The starting design was a 77-residue minibinder against a bacteriophage lambda Replication protein O N-terminal domain-containing protein from a marine sediment metagenome. Every structure here was modelled, and every gain, loss or lack of effect was a computed estimate, not a measurement.

Target sequence: MSWVKLDDNFAGHRKVLAAGLEAAWLHIEGLCYCAQQETDGAILDAALVKLTQFSKPKAERLAVRLVEVGLWERNGAGWLIHDYLDYNPSKKELEARRETKRRAGQAGGLSKQAGRERELANG

Starting binder: RREIEINANKDIQVIDEDTGERYTLPGPAGSKWLLNAFASVGVSRPVDLFDLILRAAKEAAEEGEEAAIAFLRSVLS

The predicted pose of the binder on its target:
Amino acid sequence: MSWVKLDDNFAGHRKVLAAGLEAAWLHIEGLCYCAQQETDGAILDAALVKLTQFSKPKAERLAVRLVEVGLWERNGAGWLIHDYLDYNPSKKELEARRETKRRAGQAGGLSKQAGRERELANG
Amino acid sequence: RREIEINANKDIQVIDEDTGERYTLPGPAGSKWLLNAFASVGVSRPVDLFDLILRAAKEAAEEGEEAAIAFLRSVLS
């Protein structure tokens, strides 16, 4: 399960404060979805309602709010988390990390410390 | 330095990078606490929010979920 990192700067970030609590929560849900599904920040319209606890009409209003404050962008048939790859590893990078760990795991057992870098959401 | 991690199941981990200690709030309790912490931001300082989440996660790991909720109620009332 991929983990999204939220540091001290997230809660105080100007755009997050402007978005309000519920839009900020949808943004976190979107980050979790993109990290799990490795979409490089892309969220299709059909995926929006599945990734959130909010109803479809509310999720759509909150996504629009996220675009207004500059956390998301409207992208054709869906949404894009603005600058996602500036803060999060790409799908290609994650695939490369998995290949490296797979080869290391052949030489020995799984380590409890493994996976640390694959879970980072860089701030 | 403290970090908060959340996953698609809405579990929350709080990691103290200076000590390496890790405290976990399993969802749905983890997601409820994060939302409640944001809602209580009437205290106006984001660092106080993160400090409360860290303390609640330690309380949950040491004393259980009910104790951590009681802690949050006592400091947010």
């Amino acid at each position: 399960m991929s983990w999204v990192k939220l540091d001290d700067n997230f809660a105080g970030h100007r755009k997050v404060l402007a978005a309000g609590l519920e839009a900020a929560w949808l943004h976190i849900e979107g980050l979790c979805y993109c990290a799990q599904q490795e979409t490089d920040g892309a969220i299709l319209d059909a995926a929006l309602v599945k990734l959130t606890q909010f109803s479809k009409p509310k999720a759509e209003r909150l996504a629009v709010r996220l675009v207004e404050v500059g956390l998301w962008e409207r992208n054709g048939a869906g949404w894009l988390i603005h600058d996602y790859l500036d803060y999060n590893p790409s799908k290609k990078e994650l695939e490369a990390r998995r290949e490296t760990k797979r080869r290391a795991g052949q030489a020995g057992g799984l380590s409890k410390q493994a996976g640390r870098e694959r879970e980072l959401a860089n701030g | 330095r403290r970090e908060i991690e959340i996953n698609a199941n809405k579990d929350i981990q709080v990691i103290d990078e200076d000590t390496g200690e890790r405290y976990t709030l399993p969802g749905p309790a983890g997601s409820k606490w994060l939302l409640n912490a944001f809602a209580s931001v009437g205290v106006s300082r984001p660092v106080d929010l993160f400090d409360l989440i860290l303390r609640a996660a330690k309380e949950a790991a040491e004393e259980g979920e009910e104790a951590a909720i009681a802690f949050l109620r006592s400091v947010l009332s």

The binder's first strand paired with a target strand, making backbone hydrogen bonds from Ile4 to target Leu6 and from Ile6 to target Val4. Binder Glu5, Asn7, Asp11 and Gln13 gathered around target Trp3. Ser31, Leu34 and Leu35, on the binder's first helix, lay against target Trp25, with Phe38 covering the hydrophobic surface beside it. Binder Lys10 formed a salt bridge with target Glu29.

## Candidate 1: position 49

Methionine in place of Leu49 was predicted to be harmless, though no real gain. The leucine, on the binder's second helix, had no steady contact, whereas methionine reached target Leu21 and Trp25. Binder Ser44 also gained a backbone hydrogen bond to target Leu21, and binder Pro46 met target Leu17. These additions brought no clear benefit, and the starting design remained the current lead.

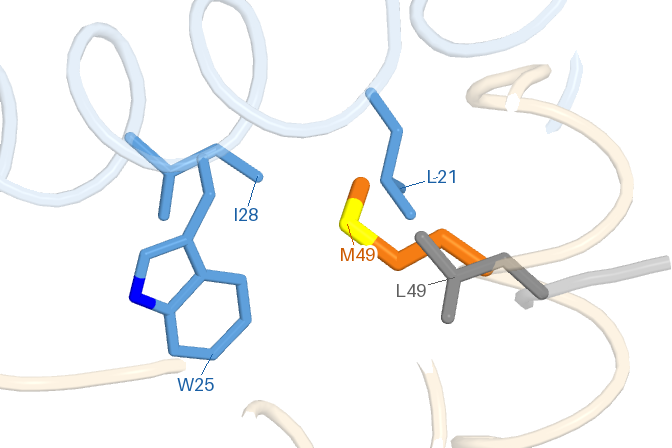
Methionine in place of Leu49 near target Leu21, Trp25 and Ile28, with the old side chain gray, the new one orange and target residues blue. Throughout, dashed lines are the polar contacts of just the one model drawn; some don't hold up in repeat predictions, and the text doesn't count them.

## Candidate 2: positions 4 and 35

Valine in place of Ile4, with glutamate in place of Leu35, was predicted to be very harmful. Ile4 had rested on target Leu6 and Leu35 on target Trp25, but the variant could not be placed reliably. A shorter strand residue or a charge beside the aromatic ring could have been responsible.

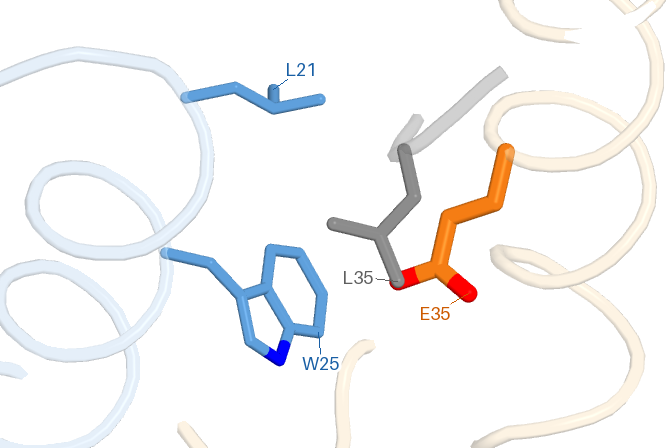
Glutamate in place of Leu35, overlaid on the earlier pose near target Leu21 and Trp25.

## Candidate 3: positions 31 and 50

Tyrosine in place of Ser31 and isoleucine in place of Phe50 were together predicted to be severely harmful. Ser31 had sat against target Trp25, and Phe50 against target Leu6, Asp7, Asp8 and Ala11. No convincing complex emerged, perhaps through crowding at one site or lost coverage at the other.

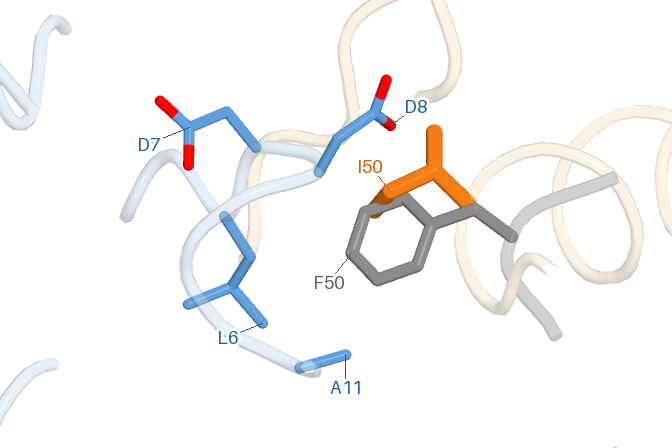
Isoleucine in place of Phe50, overlaid on the earlier pose beside target Leu6, Asp7, Asp8 and Ala11.

## Candidate 4: position 35

Arginine in place of Leu35, on its own, was predicted to be very harmful. The leucine's contact with target Trp25 gave way to an uncertain pose. In this background, a long, charged side chain was apparently a poor substitute for compact hydrophobic packing.

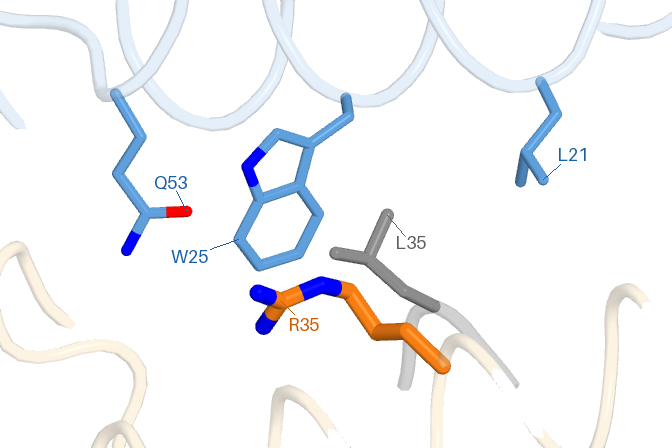
Arginine in place of Leu35, overlaid on the earlier pose near target Leu21, Trp25 and Gln53.

## Candidate 5: position 7

Phenylalanine in place of Asn7 was predicted to be strongly harmful. The asparagine, on the binder's first strand, had nestled against target Met1 and Trp3. An aromatic ring might seem good company for those residues, but it yielded no dependable pose and may have been too bulky.

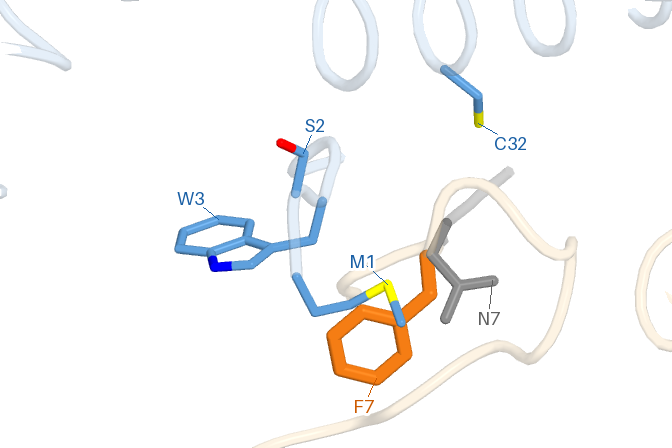
Phenylalanine in place of Asn7, with target Met1, Ser2, Trp3 and Cys32.

## Candidate 6: position 7

With aspartate in place of Asn7, the predicted effect was very harmful, and the binder's placement was uncertain. Aspartate is nearly the same size as asparagine, so bulk could not explain both results. The site beside target Met1 and Trp3 seemed to prefer a small, neutral amide, which can also donate hydrogen bonds.

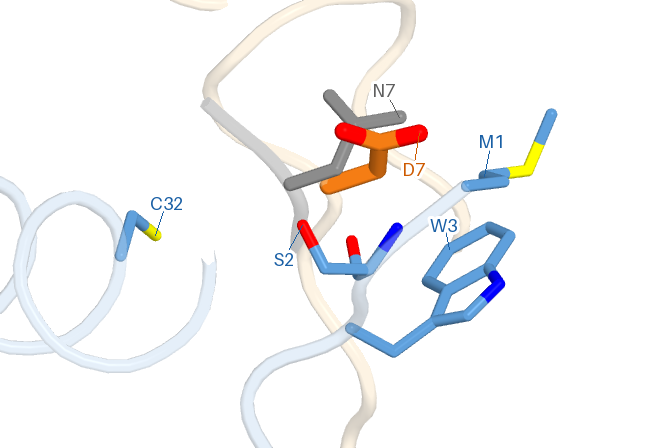
Aspartate in place of Asn7, with target Met1, Ser2, Trp3 and Cys32.

## Candidate 7: positions 35 and 49

Arginine in place of both Leu35 and Leu49 was predicted to be helpful, and this became the current lead. Arg35 had no steady contact where leucine had met target Trp25, and Arg49 only grazed target Leu21. The pose shifted, however. Binder Phe50 gained target Leu21 and Ala24, binder Glu5 gained target Val4, and binder Phe38 left Leu21.

Since Arg35 alone had been harmful, its effect depended on position 49. The benefit plausibly came from repacking, though Arg49 was never tried by itself.

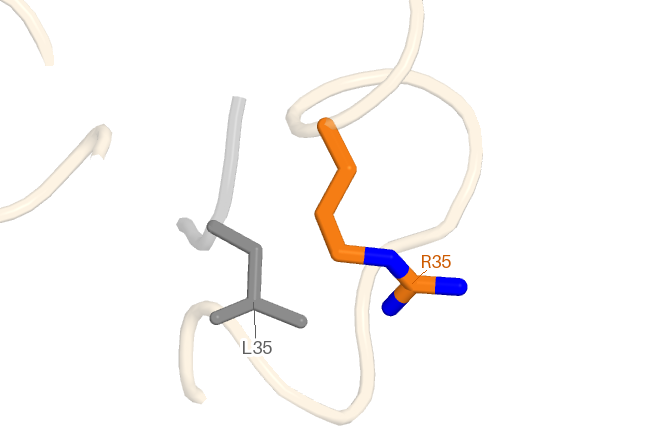
Arginine in place of Leu35, with the old binder overlaid on the new pose and no target residue close enough to draw.

## Candidate 8: position 3

Tyrosine in place of Glu3 was predicted to be harmful. The glutamate, on the binder's first strand, had formed a salt bridge with target Lys5. Tyrosine still lay against the lysine but could not pair with its charge, a likely cost in this background. Binder Leu54 also lost touch with target Leu6.

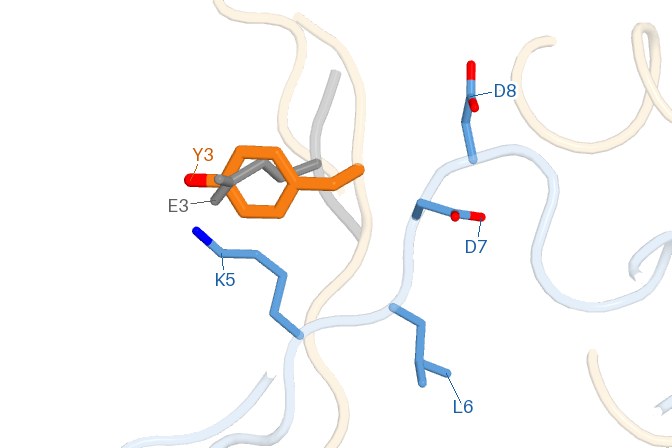
Tyrosine in place of Glu3, with target Lys5, Leu6, Asp7 and Asp8.

## Candidate 9: positions 4, 5 and 50

Threonine in place of Ile4, alanine in place of Glu5 and asparagine in place of Phe50 were jointly predicted to be very harmful. In the current lead, Ile4 touched target Leu6, Glu5 spanned target Trp3 to Lys5, and Phe50 sat among target Phe10, Leu21, Ala24, Trp25 and Ile28. The variant had no reliable pose. A small polar residue seemed ill suited to Phe50's hydrophobic surroundings, but the strand mutations could also have contributed.

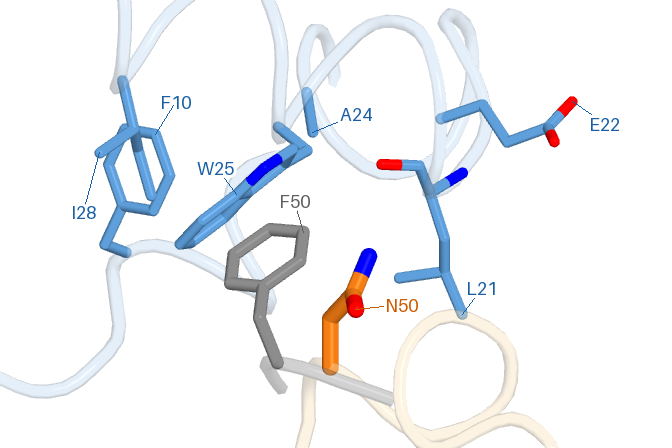
Asparagine in place of Phe50, overlaid on the earlier pose among target Phe10, Leu21, Ala24, Trp25 and Ile28.

## Candidate 10: positions 33, 59 and 67

Histidine in place of Trp33, arginine in place of Glu59 and aspartate in place of Ala67 made a combination predicted to be severely harmful. No trustworthy complex resulted, although none of these helical residues had steadily touched the target. The contacts offered no explanation, and the binder's own fold may have suffered.

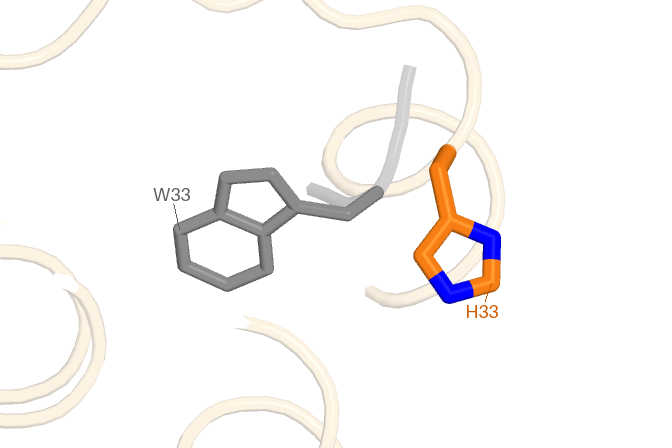
Histidine in place of Trp33, overlaid on the earlier pose with no target residue close enough to draw.

## Candidate 11: positions 6, 10 and 48

Tyrosine in place of Ile6, arginine in place of Lys10 and phenylalanine in place of Asp48 were predicted to be very harmful as a set. Ile6 had fitted against target Leu6, Ile28 and Cys32, Lys10 had lain on target Trp25, and Asp48 had brushed target Leu21. The pose became uncertain. Tyrosine may have overfilled the isoleucine's niche, but its effect was not isolated.

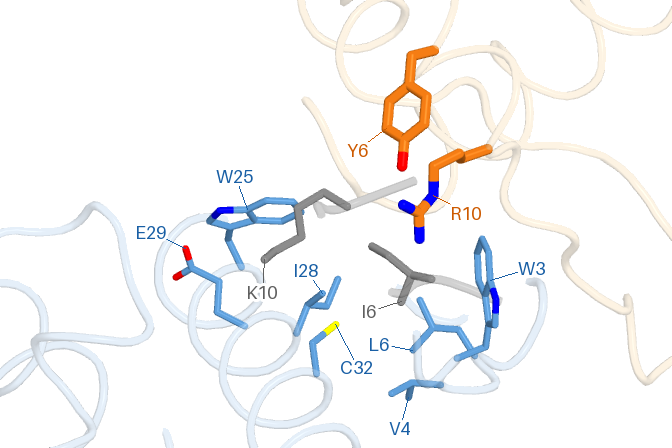
Tyrosine in place of Ile6 and arginine in place of Lys10, overlaid on the earlier pose near target Leu6, Trp25, Ile28, Glu29 and Cys32.

## Candidate 12: positions 1, 3 and 13

Glutamate in place of Arg1, tyrosine in place of Glu3 and arginine in place of Gln13 were together predicted to be helpful, and all were carried forward. Position 1 still made no steady contact. Tyr3 again gave up the salt bridge while resting on target Lys5, and Arg13 lay against target Trp3 as glutamine had.

Tyr3 alone had been harmful, so its companions apparently compensated. Arginine can stack on tryptophan, and Glu1 may have restored negative charge near the lysine, but neither could be credited separately.

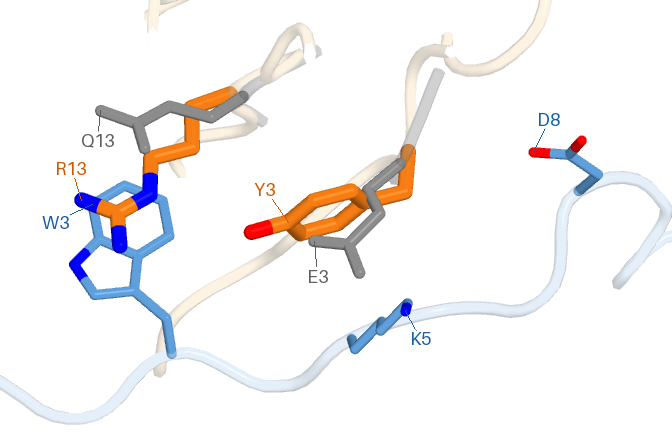
Tyrosine in place of Glu3 and arginine in place of Gln13, with target Trp3, Lys5 and Asp8.

## Candidate 13: position 6

Alanine in place of Ile6 was predicted to be very harmful. The isoleucine had combined a backbone hydrogen bond to target Val4 with packing on target Leu6, Ile28 and Cys32. Alanine could in principle keep that bond, yet no credible pose remained, suggesting that a well-fitted side chain was needed to anchor the strand.

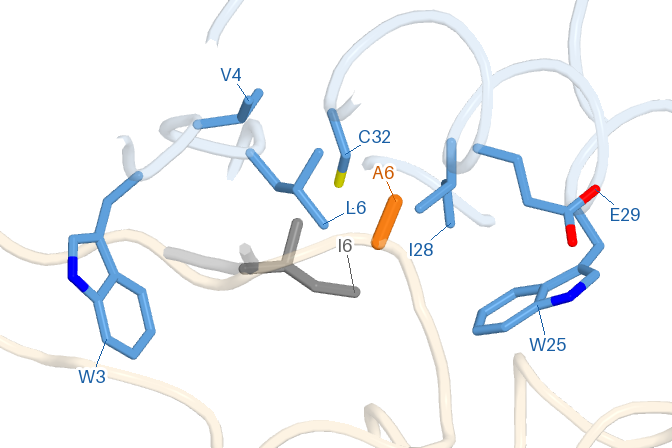
Alanine in place of Ile6, overlaid on the earlier pose near target Val4, Leu6, Ile28 and Cys32.

## Candidate 14: positions 13, 47 and 48

For tyrosine in place of Arg13, phenylalanine in place of Val47 and valine in place of Asp48, the predicted effect was strongly harmful. Arg13 had rested on target Trp3, while loop residues Val47 and Asp48 only skimmed target Gln53 and Leu21, respectively. The variant could not be placed with confidence, whether from losing the arginine or from disturbing the loop.

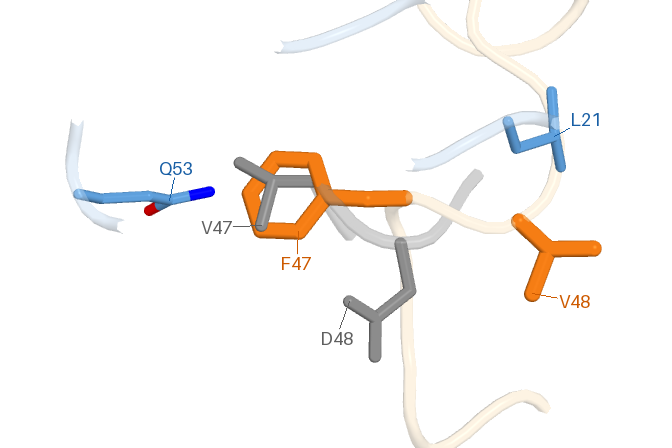
Phenylalanine in place of Val47 and valine in place of Asp48, overlaid on the earlier pose near target Leu21 and Gln53.

## Candidate 15: positions 4, 13 and 50

Leucine in place of Ile4, phenylalanine in place of Arg13 and threonine in place of Phe50 were collectively predicted to be very harmful. The original residues had paired with target Leu6, touched target Trp3 and covered the patch around target Trp25, respectively. No dependable pose survived. Leucine favors strands less than isoleucine does, and threonine covers far less than phenylalanine, but the causes could not be separated.

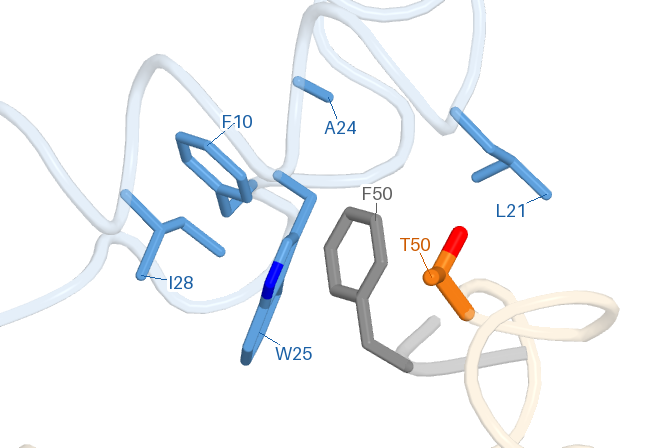
Threonine in place of Phe50, overlaid on the earlier pose among target Phe10, Leu21, Ala24, Trp25 and Ile28.

## Candidate 16: position 40

Valine in place of Ser40 was predicted to be helpful and gave a new current lead. Neither residue, on the binder's first helix, steadily touched the target, so the effect was presumably indirect. The pose shifted, with binder Glu1 forming a salt bridge to target Lys5 and binder Arg2 gaining packing and a backbone hydrogen bond with target Asp8. This longer strand pairing may have outweighed binder Glu5 leaving target Val4 and Lys5, and binder Phe50 leaving target Phe10.

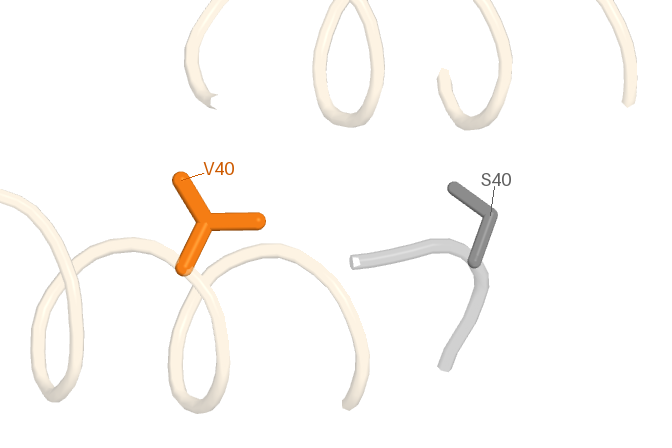
Valine in place of Ser40, with the old binder overlaid on the new pose and no target residue close enough to draw.

## Candidate 17: position 41

Isoleucine in place of Val41 was predicted to be very harmful. The valine, on the binder's first helix, had rested on target Ala11, whereas isoleucine kept no steady contact. Even one extra carbon may have been too much for that close fit.

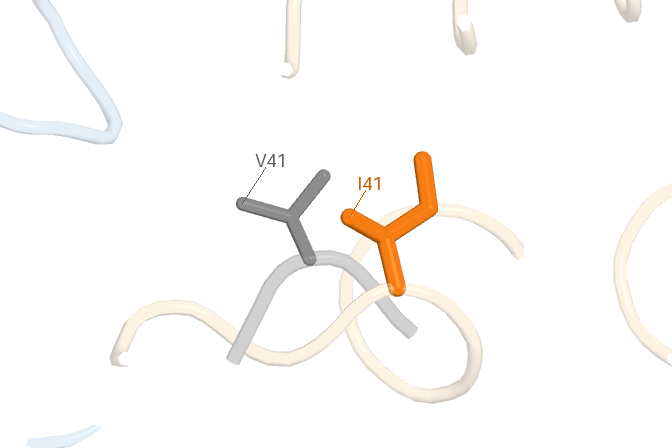
Isoleucine in place of Val41, with the old binder overlaid on the new pose and no target residue close enough to draw.

## The resulting design

Candidate 16 was the best overall, predicted to be far better than the start and to have a confidently modelled interface. It carried Glu1, Tyr3, Arg13, Arg35, Val40 and Arg49. In its pose, binder Arg35 lay on target Trp25, Arg49 touched target Gly12, and Phe50 rested on target Asp8.

Final binder: ERYIEINANKDIRVIDEDTGERYTLPGPAGSKWLRNAFAVVGVSRPVDRFDLILRAAKEAAEEGEEAAIAFLRSVLS

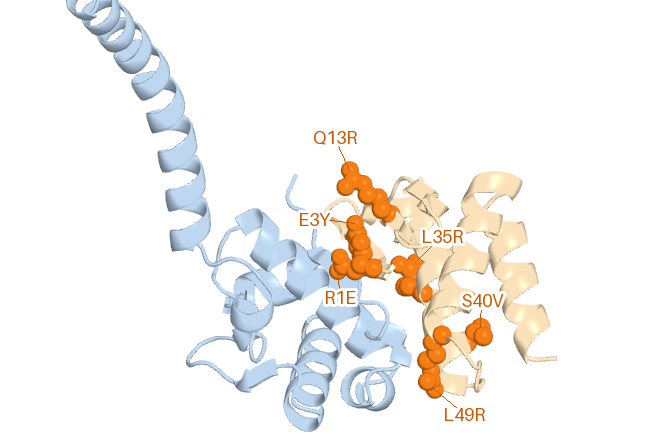
The whole final complex, with the target pale blue, the binder pale orange and side chains that differ from the start as orange spheres.

The predictions favored a binder strand paired along target Val4 to Asp8, with isoleucine at binder position 6 reaching target Trp25, Ile28 and Cys32. They favored neutral Asn7 beside target Met1 and Trp3, compact Val41 against target Ala11, and Phe38 across the target's hydrophobic helical surface. Ile4 and Phe50 also looked worth keeping, although they were only ever mutated in combinations. Complementary charges bordered this core, with binder Glu1 at target Lys5, Arg2 at target Asp8 and Lys10 at target Glu29.

The predictions argued against shrinking binder Ile6, enlarging Val41, or putting a ring or an acid at position 7. Arg35 and Tyr3 were favored only with their accompanying mutations, and positions away from the interface could not be assumed free to change.